Student: The surface we want to bind is mostly helical, and it mixes acidic and basic side chains with a few greasy and polar ones. How does a binder satisfy so many charges without setting like against like?

Tutor: That is the puzzle here: each charge needs an opposite partner, and the uncharged patches between them need side chains that fit. The target is a plasmid stabilisation system protein from Bacteroidales, and the binder is an antibody Fv with a heavy chain (HC) and a light chain (LC). All the structures and outcomes we discuss are computed estimates, and only experiments could confirm them.

Student: Here are the starting sequences, with each chain numbered sequentially from its first residue.

Target: MLSIKWSNRAVKEKSDILRYWVKRNGTETYSEKIEAETDKAINLIVENRLIGEKVKNRDNVRRLTVMHDYAIYYTVIKNNLYILSFWDNRQDPERLEL

Starting binder: VH: EVQLVESGGALVQPGRSLRLSCAASGFTFSTSSLHWVRQAPGKGLEWVSGIIQKYNWIGYADSVKGRFTISRDNAKNSLYLQVNSLRAEDTALYYCVKKERLPIPGSGSLGRLKYWGQGTLVTVSS VL: DIVMTQFPLSLPVTPGEPASISCRSSQSLLFDGDDNFLDWYLQKPGQSPQLLIYLASNRLSGVPDRFSGSGSGTDFTLKISRVEAEDVGVYYCMQDKKGYTFGQGTRLEIK

Predicted starting complex, target first:
């Protein structure tokens, strides 16, 4: 079973997105839904490491969409699943630094 | 067992202030989503304010903004509502309410307003 | 703001008969094609509100199976298949898609 490891960047990116929506909506429900769908996506990756789309020009990096607007960028090395970025797809893709 | 016990309600004149308290036990207080909901006598439910440490968020209903202040003391496992400049329409039973994560079909969970105290009565009358 | 409207406001029912309570929201409560951010509560006489149904159709553990919730988007229904004396009270719907808003309540009474 894979050990899940979040980069500091991915933690911050997700936290910023979740806090934005709580402030905008005045409730945490949408942010909780994002977290639930993220957990589902991570479980899918644990079950099938190749489920995500290969990232062009990045060795051993894949992305899996979470809902319509977000993506998990990840790599698997030995028995570790590394979450490299939690990305808002509406951002300029040129800003993504893996 | 989750317990929420409100106190601090009283009969007061318009323009006065009170501090409502909610003593909590049976759960991890510092990470919980905690809210105040009020019910005027013979009337329906109205959300008043909420505090969520996880998201660094505090919210207020428009009817109380600028007059009410929510706070928490994690060392005392207590939620507070400072209610200032009280008006007759603030007369209500004030409930302390905690979200609880409940399972959803498939997998995962979402927080729902599940645990309610017995309430503390604020009466604003001249 | 999302306005929640309940119908009827008063519902006298003969024990053993079904009851149906409607809740309408001014905006869709459906999120991303999946969940509706709508809960149902019962407030029995002299008691605090208790959660019955969450996310439109999920029965909370311990709630009798005579209670069911249905609907999607803007129109929701709480049904009690056979009303019992202990079901007396005021029923509220609540949305939390944007802010927290309760319906005005439906008083269920035994006639």
């Amino acid at each position: 079973m894979l050990s899940i490891k979040w980069s500091n960047r991915a933690v911050k990116e997700k936290s910023d997105i979740l806090r934005y929506w709580v402030k905008r909506n005045g409730t945490e429900t949408y942010s909780e839904k994002i977290e639930a769908e993220t957990d589902k996506a991570i479980n899918l990756i644990v079950e099938n490491r190749l489920i995500g789309e290969k990232v062009k020009n990045r060795d051993n990096v894949r992305r899996l969409t979470v809902m319509h607007d977000y993506a998990i960028y990840y790599t698997v090395i030995k028995n570790n699943l590394y979450i490299l970025s939690f990305w808002d797809n509406r951002q300029d893709p040129e800003r993504l630094e893996l | 067992e989750v317990q929420l016990v409100e106190s601090g309600g009283a009969l007061v004149q318009p323009g006065r202030s009170l501090r409502l308290s909610c003593a909590a036990s049976g759960f991890t207080f510092s990470t919980s989503s905690l809210h105040w909901v009020r019910q005027a006598p013979g009337k329906g439910l109205e959300w008043v304010s909420g505090i969520i440490q996880k998201y660094n968020w505090i919210g207020y209903a428009d009817s109380v903004k600028g007059r009410f202040t929510i706070s928490r003391d994690n060392a005392k496992n207590s939620l507070y509502l400072q209610v200032n400049s009280l008006r007759a329409e603030d007369t209500a039973l004030y409930y302390c309410v905690k979200k609880e994560r409940l399972p959803i079909p498939g997998s995962g969970s979402l927080g729902r307003l599940k645990y309610w105290g017995q309430g503390t009565l604020v009466t604003v009358s001249s | 703001d999302i306005v929640m409207t309940q119908f009827p406001l008063s519902l006298p029912v003969t024990p053993g008969e079904p009851a149906s309570i409607s809740c309408r929201s001014s905006q869709s409560l459906l999120f991303d094609g999946d969940d509706n951010f709508l809960d149902w509560y019962l407030q029995k006489p002299g008691q605090s509100p208790q959660l019955l149904i969450y996310l439109a159709s999920n029965r909370l553990s311990g709630v009798p199976d005579r209670f069911s919730g249905s609907g999607s988007g803007t129109d929701f229904t709480l049904k009690i298949s056979r009303v019992e004396a202990e079901d007396v009270g005021v029923y509220y719907c609540m949305q939390d898609k944007k802010g927290y808003t309760f319906g005005q309540g439906t008083r269920l009474e035994i006639k």

Student: Let me begin in CDR-H2, with the HC mutation lysine 54 to aspartate. Does this design bind better or worse than the starting binder?

Tutor: Worse; binding is predicted to drop. HC Lys54 forms a salt bridge with the target's Glu35. Asp54 loses it and only grazes the target's Arg19. HC Trp57 gains packing on Lys23, but that doesn't rescue the design. The likely reason is charge: an acid can't pair with a glutamate. The starting binder remains the current lead.

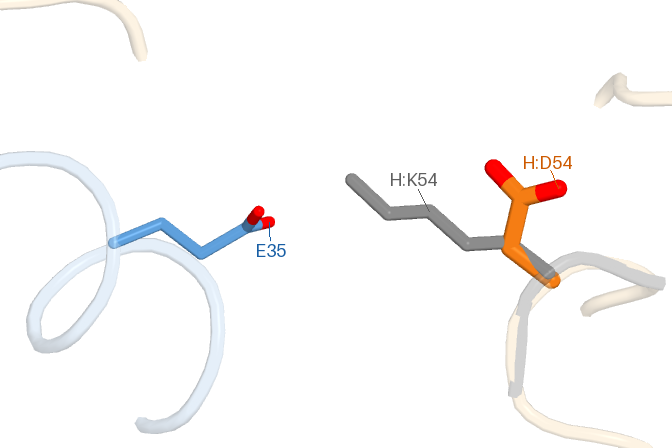
HC lysine 54 to aspartate, with the old side chain in gray, the new one in orange and the target's Glu35 in blue. In every panel, a dashed line is a polar contact in that particular model; the text follows the consensus of the predictions, so the two can differ.

Student: The next design has two HC mutations: tyrosine 55 to phenylalanine in CDR-H2 and serine 107 to leucine in CDR-H3. Are they helpful or harmful together?

Tutor: Neither; the pair is predicted to be roughly neutral. Tyr55 lies against the target's Leu18, Val22, Glu28 and Ser31 and hydrogen-bonds to Glu35. Phe55 gives up that hydrogen bond, but keeps the packing and adds Arg19. Ser107 hardly meets Lys40, whereas Leu107 rests on Ala36 and Glu37. The new packing may offset the lost hydrogen bond, though the pair can't show each mutation's share. The lead is unchanged.

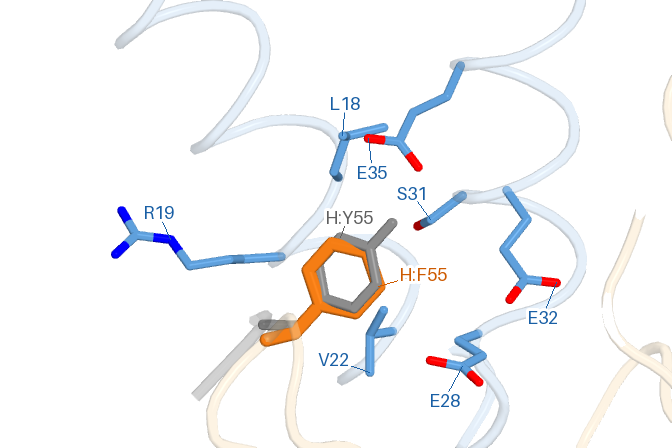
HC tyrosine 55 to phenylalanine, with the target's Leu18, Arg19, Val22, Glu28, Ser31, Glu32 and Glu35.

Student: On the light chain, I'm worried that tyrosine 100 to methionine in CDR-L3 might wreck binding. Should I be?

Tutor: No, the prediction leaves binding about where it was. Tyr100 packs against the target's Thr27, and so does Met100. That contact apparently doesn't require an aromatic ring; another sizeable, largely nonpolar side chain can make it. The mutation isn't carried forward.

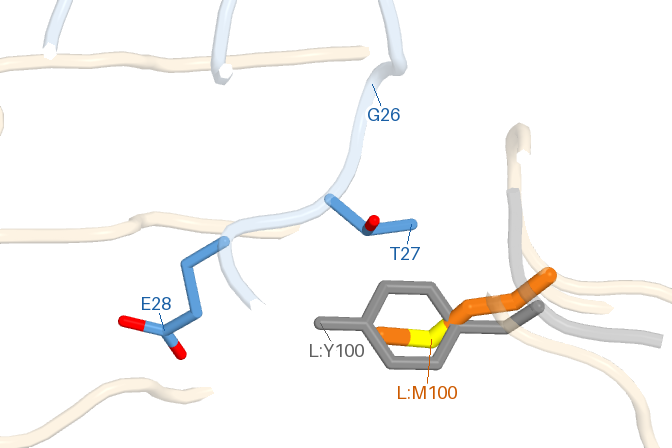
LC tyrosine 100 to methionine, with the target's Gly26, Thr27 and Glu28.

Student: Back to HC position 55, this time tyrosine 55 to arginine. Is this design worse at binding than the current lead?

Tutor: No, it is predicted to be equivalent. Arg55 still covers the target's Leu18, Val22 and Glu28, but loses Ser31. In place of tyrosine's hydrogen bond to Glu35, it forms salt bridges with Glu28 and Glu35. A long, positively charged side chain suits these acids, which may balance the lost packing. The lead stays as it was.

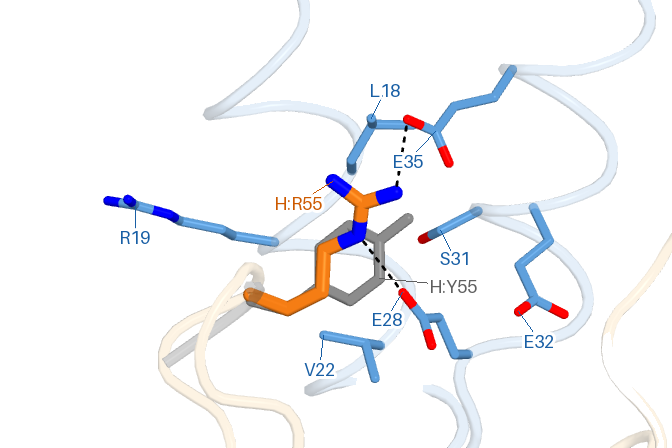
HC tyrosine 55 to arginine, with the target's Leu18, Arg19, Val22, Glu28, Ser31, Glu32 and Glu35.

Student: In CDR-H1, consider the HC mutation serine 33 to glutamate. Better or worse than the lead?

Tutor: Much worse, by the prediction. Ser33 hydrogen-bonds to the target's Glu28. With Glu33, the model can't settle on a reliable placement of the binder, so there are no new contacts to interpret. A plausible cause is repulsion, since the mutation puts a larger, negatively charged side chain where the serine met a glutamate. The design is dropped.

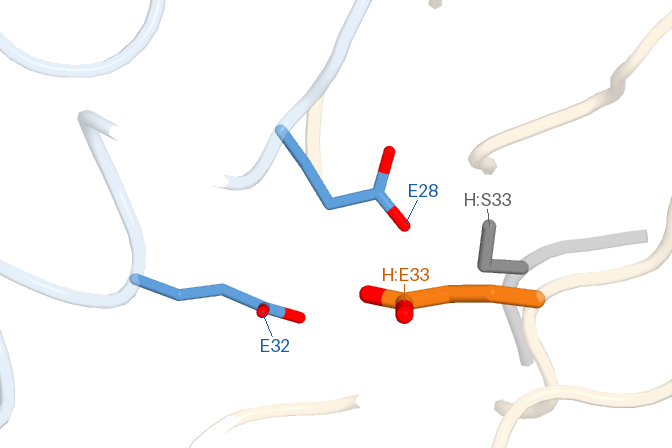
HC serine 33 to glutamate, with the target's Glu28 and Glu32.

Student: Now a mutation on each chain: HC serine 107 to aspartate in CDR-H3 and LC aspartate 96 to glutamine in CDR-L3. Helpful or harmful?

Tutor: Harmful, the model predicts. Yet the contacts don't explain it. Asp107 packs against the target's Lys40, which Ser107 scarcely reached. Gln96 keeps everything listed for Asp96: a hydrogen bond from its backbone to Thr27, plus a hydrogen bond to Thr29 and packing on it. We can't tell which mutation does the damage, and neither is kept.

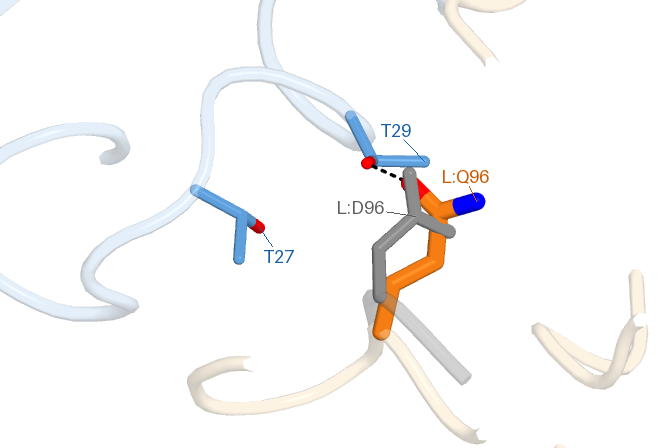
LC aspartate 96 to glutamine, with the target's Thr27 and Thr29.

Student: Position 33 of the heavy chain again, now serine 33 to glycine. Should I worry about this one?

Tutor: No, it seems to leave predicted binding alone. Gly33 has no side chain to replace serine's hydrogen bond to the target's Glu28, but HC His35 now makes one. Nearby, Tyr55 packs on Glu35, and the salt bridge to Glu32 passes from HC Arg101 to HC Lys99. Those shifts may compensate for the loss. The lead doesn't change.

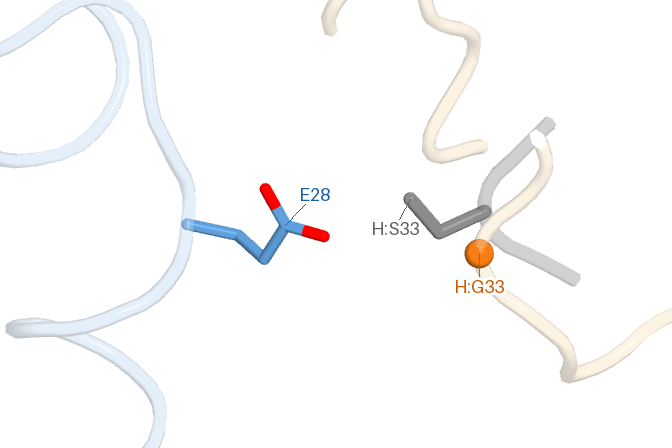
HC serine 33 to glycine, with the target's Glu28.

Student: What about the LC mutation aspartate 96 to serine on its own? Is it worse than the current lead?

Tutor: Yes, it is predicted to be worse. Ser96 keeps both hydrogen bonds, from its backbone to the target's Thr27 and to Thr29, but loses the packing on Thr29. Serine is smaller, which probably accounts for that loss. HC Lys99 gains a salt bridge with Glu32 and HC Arg112 a hydrogen bond to Thr29, without making up the difference. Asp96 stays.

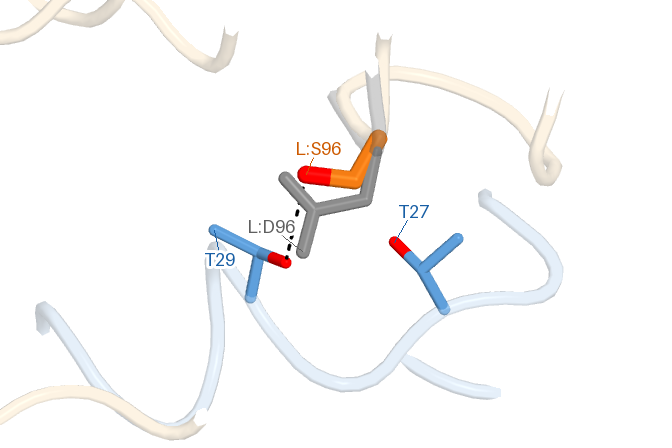
LC aspartate 96 to serine, with the target's Thr27 and Thr29.

Student: Next, in CDR-H2, the HC mutation asparagine 56 to glycine. Does it bind better or worse?

Tutor: Neither; it is predicted to be about the same. Asn56 only brushes the target's Arg19, and Gly56 has no lasting contact at all. A side chain that contributes so little can probably be removed cheaply. The lead is still the starting binder.

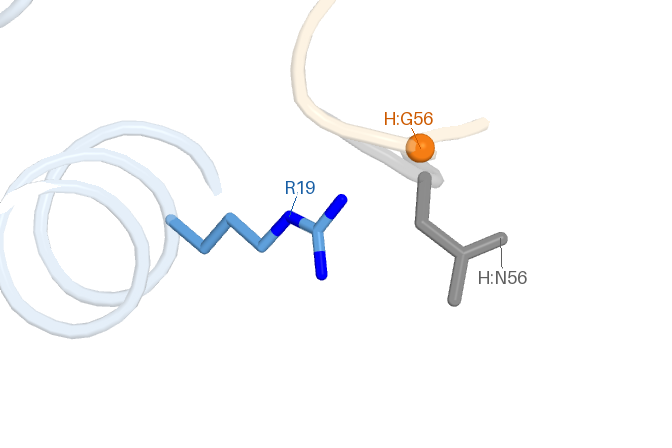
HC asparagine 56 to glycine, with the target's Arg19.

Student: In CDR-H3, take the HC mutation glycine 111 to serine. Helpful or harmful?

Tutor: Helpful, according to the prediction. Gly111 already hydrogen-bonds to the target's Glu32 through its backbone. Ser111 keeps that bond and adds another to the same glutamate. HC Ile52 also gains packing on Thr27, and HC Arg101 on Glu32. A small polar side chain beside an acid is a reasonable explanation. This design becomes the current lead, so Ser111 is carried forward.

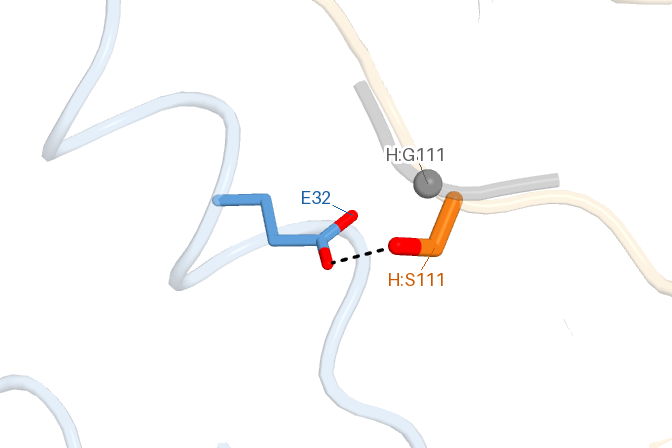
HC glycine 111 to serine, with the target's Glu32.

Student: On that lead, combine HC tyrosine 55 to aspartate with LC tyrosine 100 to glycine. Might that wreck binding?

Tutor: Yes, binding is predicted to worsen greatly. In the lead, Tyr55 covers the target's Leu18, Arg19, Val22, Glu28 and Ser31 and hydrogen-bonds to Glu35, while LC Tyr100 packs on Thr27 and hydrogen-bonds to Glu28. Asp55 and Gly100 keep no steady contact. Losing two sizeable side chains probably hurts, but their effects can't be separated. Both tyrosines stay.

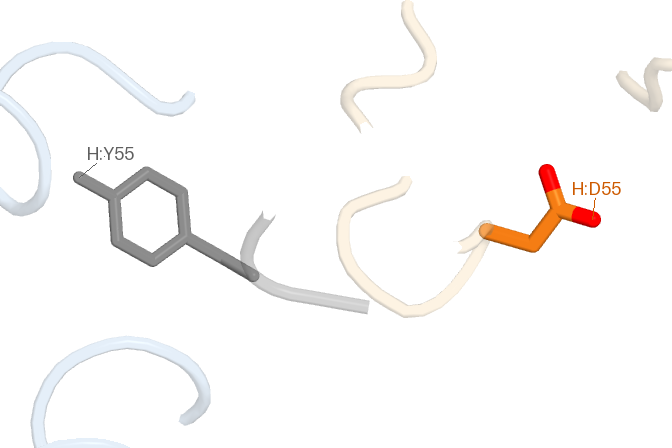
HC tyrosine 55 to aspartate, with the old binder laid onto the new pose and no target residue close enough to be drawn.

Student: Another pair: HC tyrosine 55 to glycine and LC aspartate 96 to leucine. Is this design worse than the lead?

Tutor: Yes, and by a large margin in the prediction. Gly55 leaves only a slight touch on the target's Arg19. Leu96 keeps backbone hydrogen bonds, to Thr27 and Thr29, but no side-chain contact. HC Ile52 and Lys54 move onto Val22, and Trp57 onto Lys23, without filling the gap. The missing tyrosine is a likely contributor, though the pair leaves its share open. The lead stands.

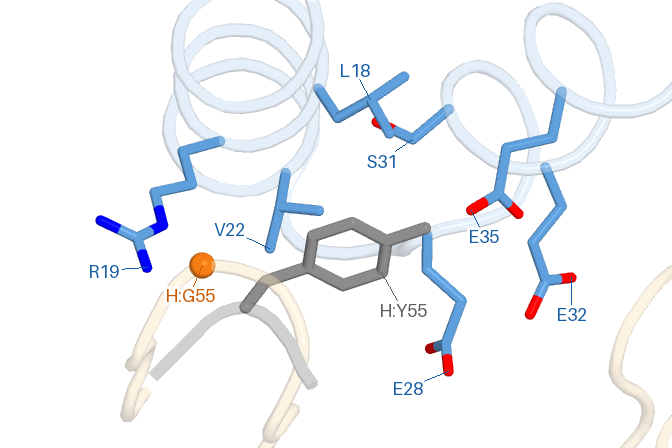
HC tyrosine 55 to glycine, with the target's Leu18, Arg19, Val22, Glu28, Ser31, Glu32 and Glu35.

Student: Now HC serine 111 to aspartate with LC tyrosine 100 to phenylalanine. Better or worse?

Tutor: Far worse, the model predicts. Asp111 sits close to the target's Glu28 and Glu32, like charge facing like, and loses both of serine's hydrogen bonds to Glu32. HC Arg101 also loses its salt bridge and packing there. LC Phe100 still packs on Thr27 but lacks tyrosine's hydrogen bond to Glu28. Charge repulsion at 111 is the natural suspect, not a proven one. Neither mutation is kept.

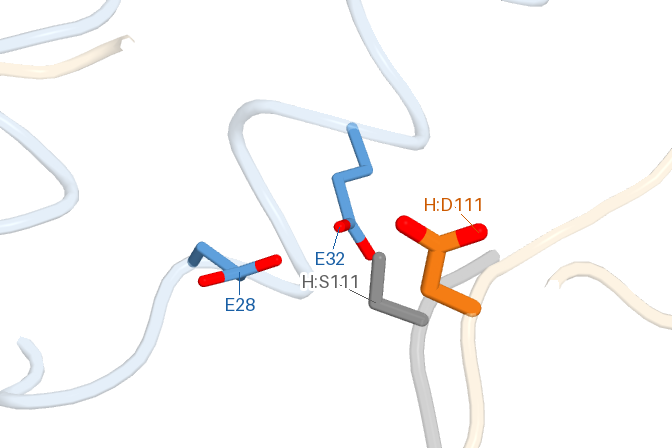
HC serine 111 to aspartate, with the target's Glu28 and Glu32.

Student: Two more on the heavy chain: lysine 54 to glutamine in CDR-H2 and leucine 110 to aspartate in CDR-H3. Helpful or harmful?

Tutor: Harmful, with a large predicted loss. Gln54 swaps lysine's salt bridge with the target's Glu35 for a hydrogen bond. Leu110 packs on Glu32 and Lys33, but Asp110 loses that packing and lies near Glu32 with the same charge. Both changes look unfavorable, and the design can't apportion the blame. The lead is unchanged.

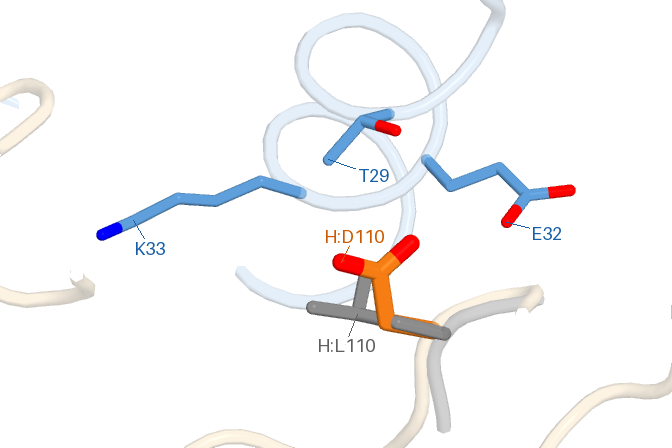
HC leucine 110 to aspartate, with the target's Thr29, Glu32 and Lys33.

Student: Return to LC position 100, with tyrosine 100 to histidine. Should I be worried?

Tutor: No, it is predicted to enhance binding. The contacts give a mixed account, though. His100 keeps the packing on the target's Thr27 but loses the hydrogen bond to Glu28. Elsewhere, HC Lys99 gains a hydrogen bond to Thr27, Ser111 packs on Glu28 and Trp57 on Lys23, while LC Asp96 loses its backbone bond to Thr27 and Lys98 its packing on Asn25. The gains may outweigh the losses. His100 joins Ser111 in the new lead.

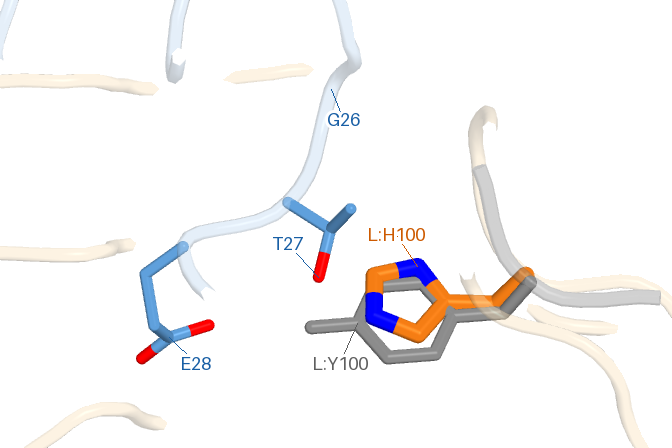
LC tyrosine 100 to histidine, with the target's Gly26, Thr27 and Glu28.

Student: Next is the HC mutation tryptophan 57 to tyrosine, in CDR-H2. Is it worse than the current lead?

Tutor: No, it is predicted to be equivalent. Trp57 packs on the target's Val22, Lys23 and Gly26, and Tyr57 covers the same three. Either aromatic ring seems able to do the job. The lead keeps Trp57.

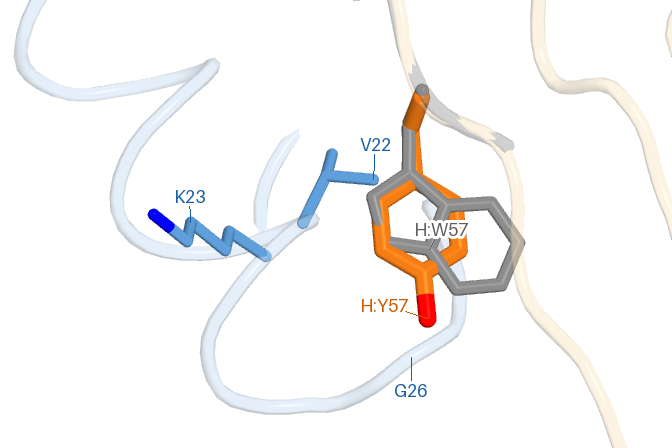
HC tryptophan 57 to tyrosine, with the target's Val22, Lys23 and Gly26.

Student: In CDR-H3, try the HC mutation lysine 99 to tyrosine. Better or worse?

Tutor: Worse; predicted binding drops. Lys99 forms a salt bridge with the target's Glu28, packs on it and hydrogen-bonds to Thr27. Tyr99 merely skims Thr27 and Thr29. Nearby, HC Ser33 loses its hydrogen bond to Glu28, Ser111 its packing there, and Tyr55 its contact with Ser31. Tyrosine lacks the positive charge that Glu28 favors, a likely part of the cause. Lys99 stays.

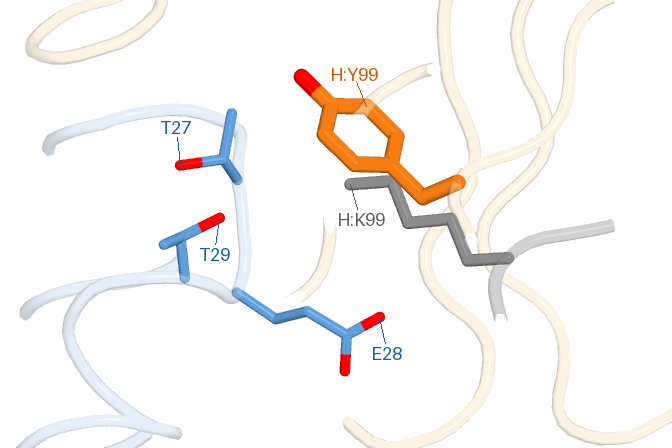
HC lysine 99 to tyrosine, with the target's Thr27, Glu28 and Thr29.

Student: Now HC tryptophan 57 to tyrosine comes together with LC phenylalanine 31 to valine, in CDR-L1. Helpful or harmful?

Tutor: Helpful, by the prediction. Tyr57 again matches tryptophan's contacts. LC Phe31 packs on the target's Tyr30; Val31 does too and adds Lys33, which LC Phe37 also now reaches. Since Tyr57 alone was neutral on this same lead, the gain points to Val31, either by itself or in combination. Both mutations enter the lead.

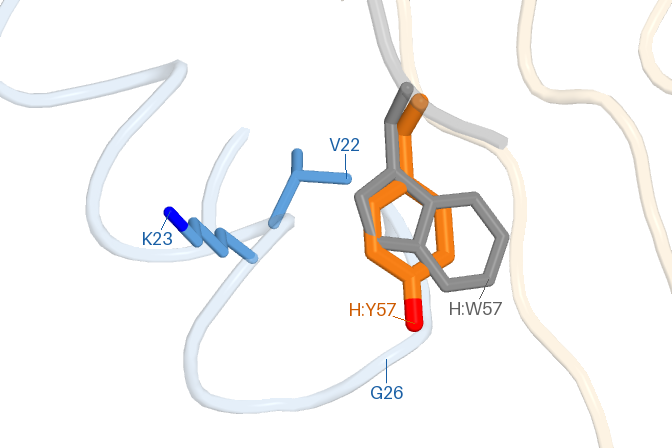
HC tryptophan 57 to tyrosine, with the target's Val22, Lys23 and Gly26.

Student: So which design is the overall best, and what does it carry?

Tutor: This one, which is predicted to bind far better than the starting binder. It carries HC Tyr57 and Ser111, and LC Val31 and His100.

Final binder: VH: EVQLVESGGALVQPGRSLRLSCAASGFTFSTSSLHWVRQAPGKGLEWVSGIIQKYNYIGYADSVKGRFTISRDNAKNSLYLQVNSLRAEDTALYYCVKKERLPIPGSGSLSRLKYWGQGTLVTVSS VL: DIVMTQFPLSLPVTPGEPASISCRSSQSLLVDGDDNFLDWYLQKPGQSPQLLIYLASNRLSGVPDRFSGSGSGTDFTLKISRVEAEDVGVYYCMQDKKGHTFGQGTRLEIK

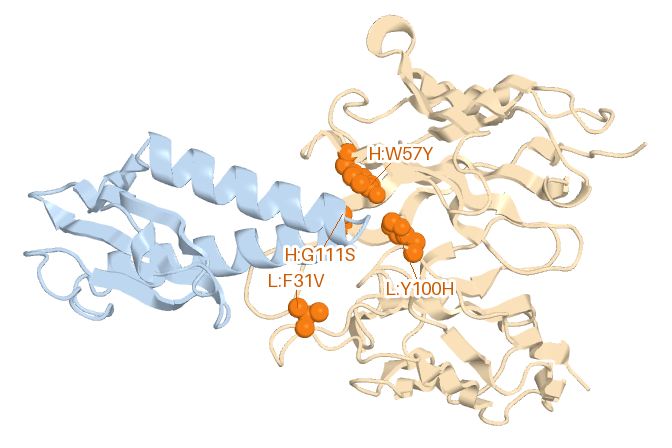
The whole final complex, with the target in pale blue, the binder in pale orange and the side chains that differ from the start as orange spheres.

Student: What, then, does this target want from a binder?

Tutor: The predictions favor positive charge opposite its acids: HC Lys54 for Glu35, Lys99 for Glu28 and Arg101 for Glu32, though Arg101 was never varied. HC position 55 wants a large side chain. Tyrosine and arginine serve about equally, phenylalanine held up in a pair, and glycine and aspartate appeared only in pairs that failed badly. Position 57 accepts either tryptophan or tyrosine.

Close to the target's glutamates, HC position 33 should stay small, and serine suits 111. Avoid acids there: glutamate at 33 was strongly unfavorable, and aspartate at 111 or 110 came with large losses, though always beside a second mutation. Leucine is the safer choice at 110.

On the light chain, keep Asp96, since serine was worse, and favor histidine at 100 and probably valine at 31. Asp34 and Asp35 both form salt bridges with the target's Lys33, so keeping them is sensible, though untested. HC position 56 matters little.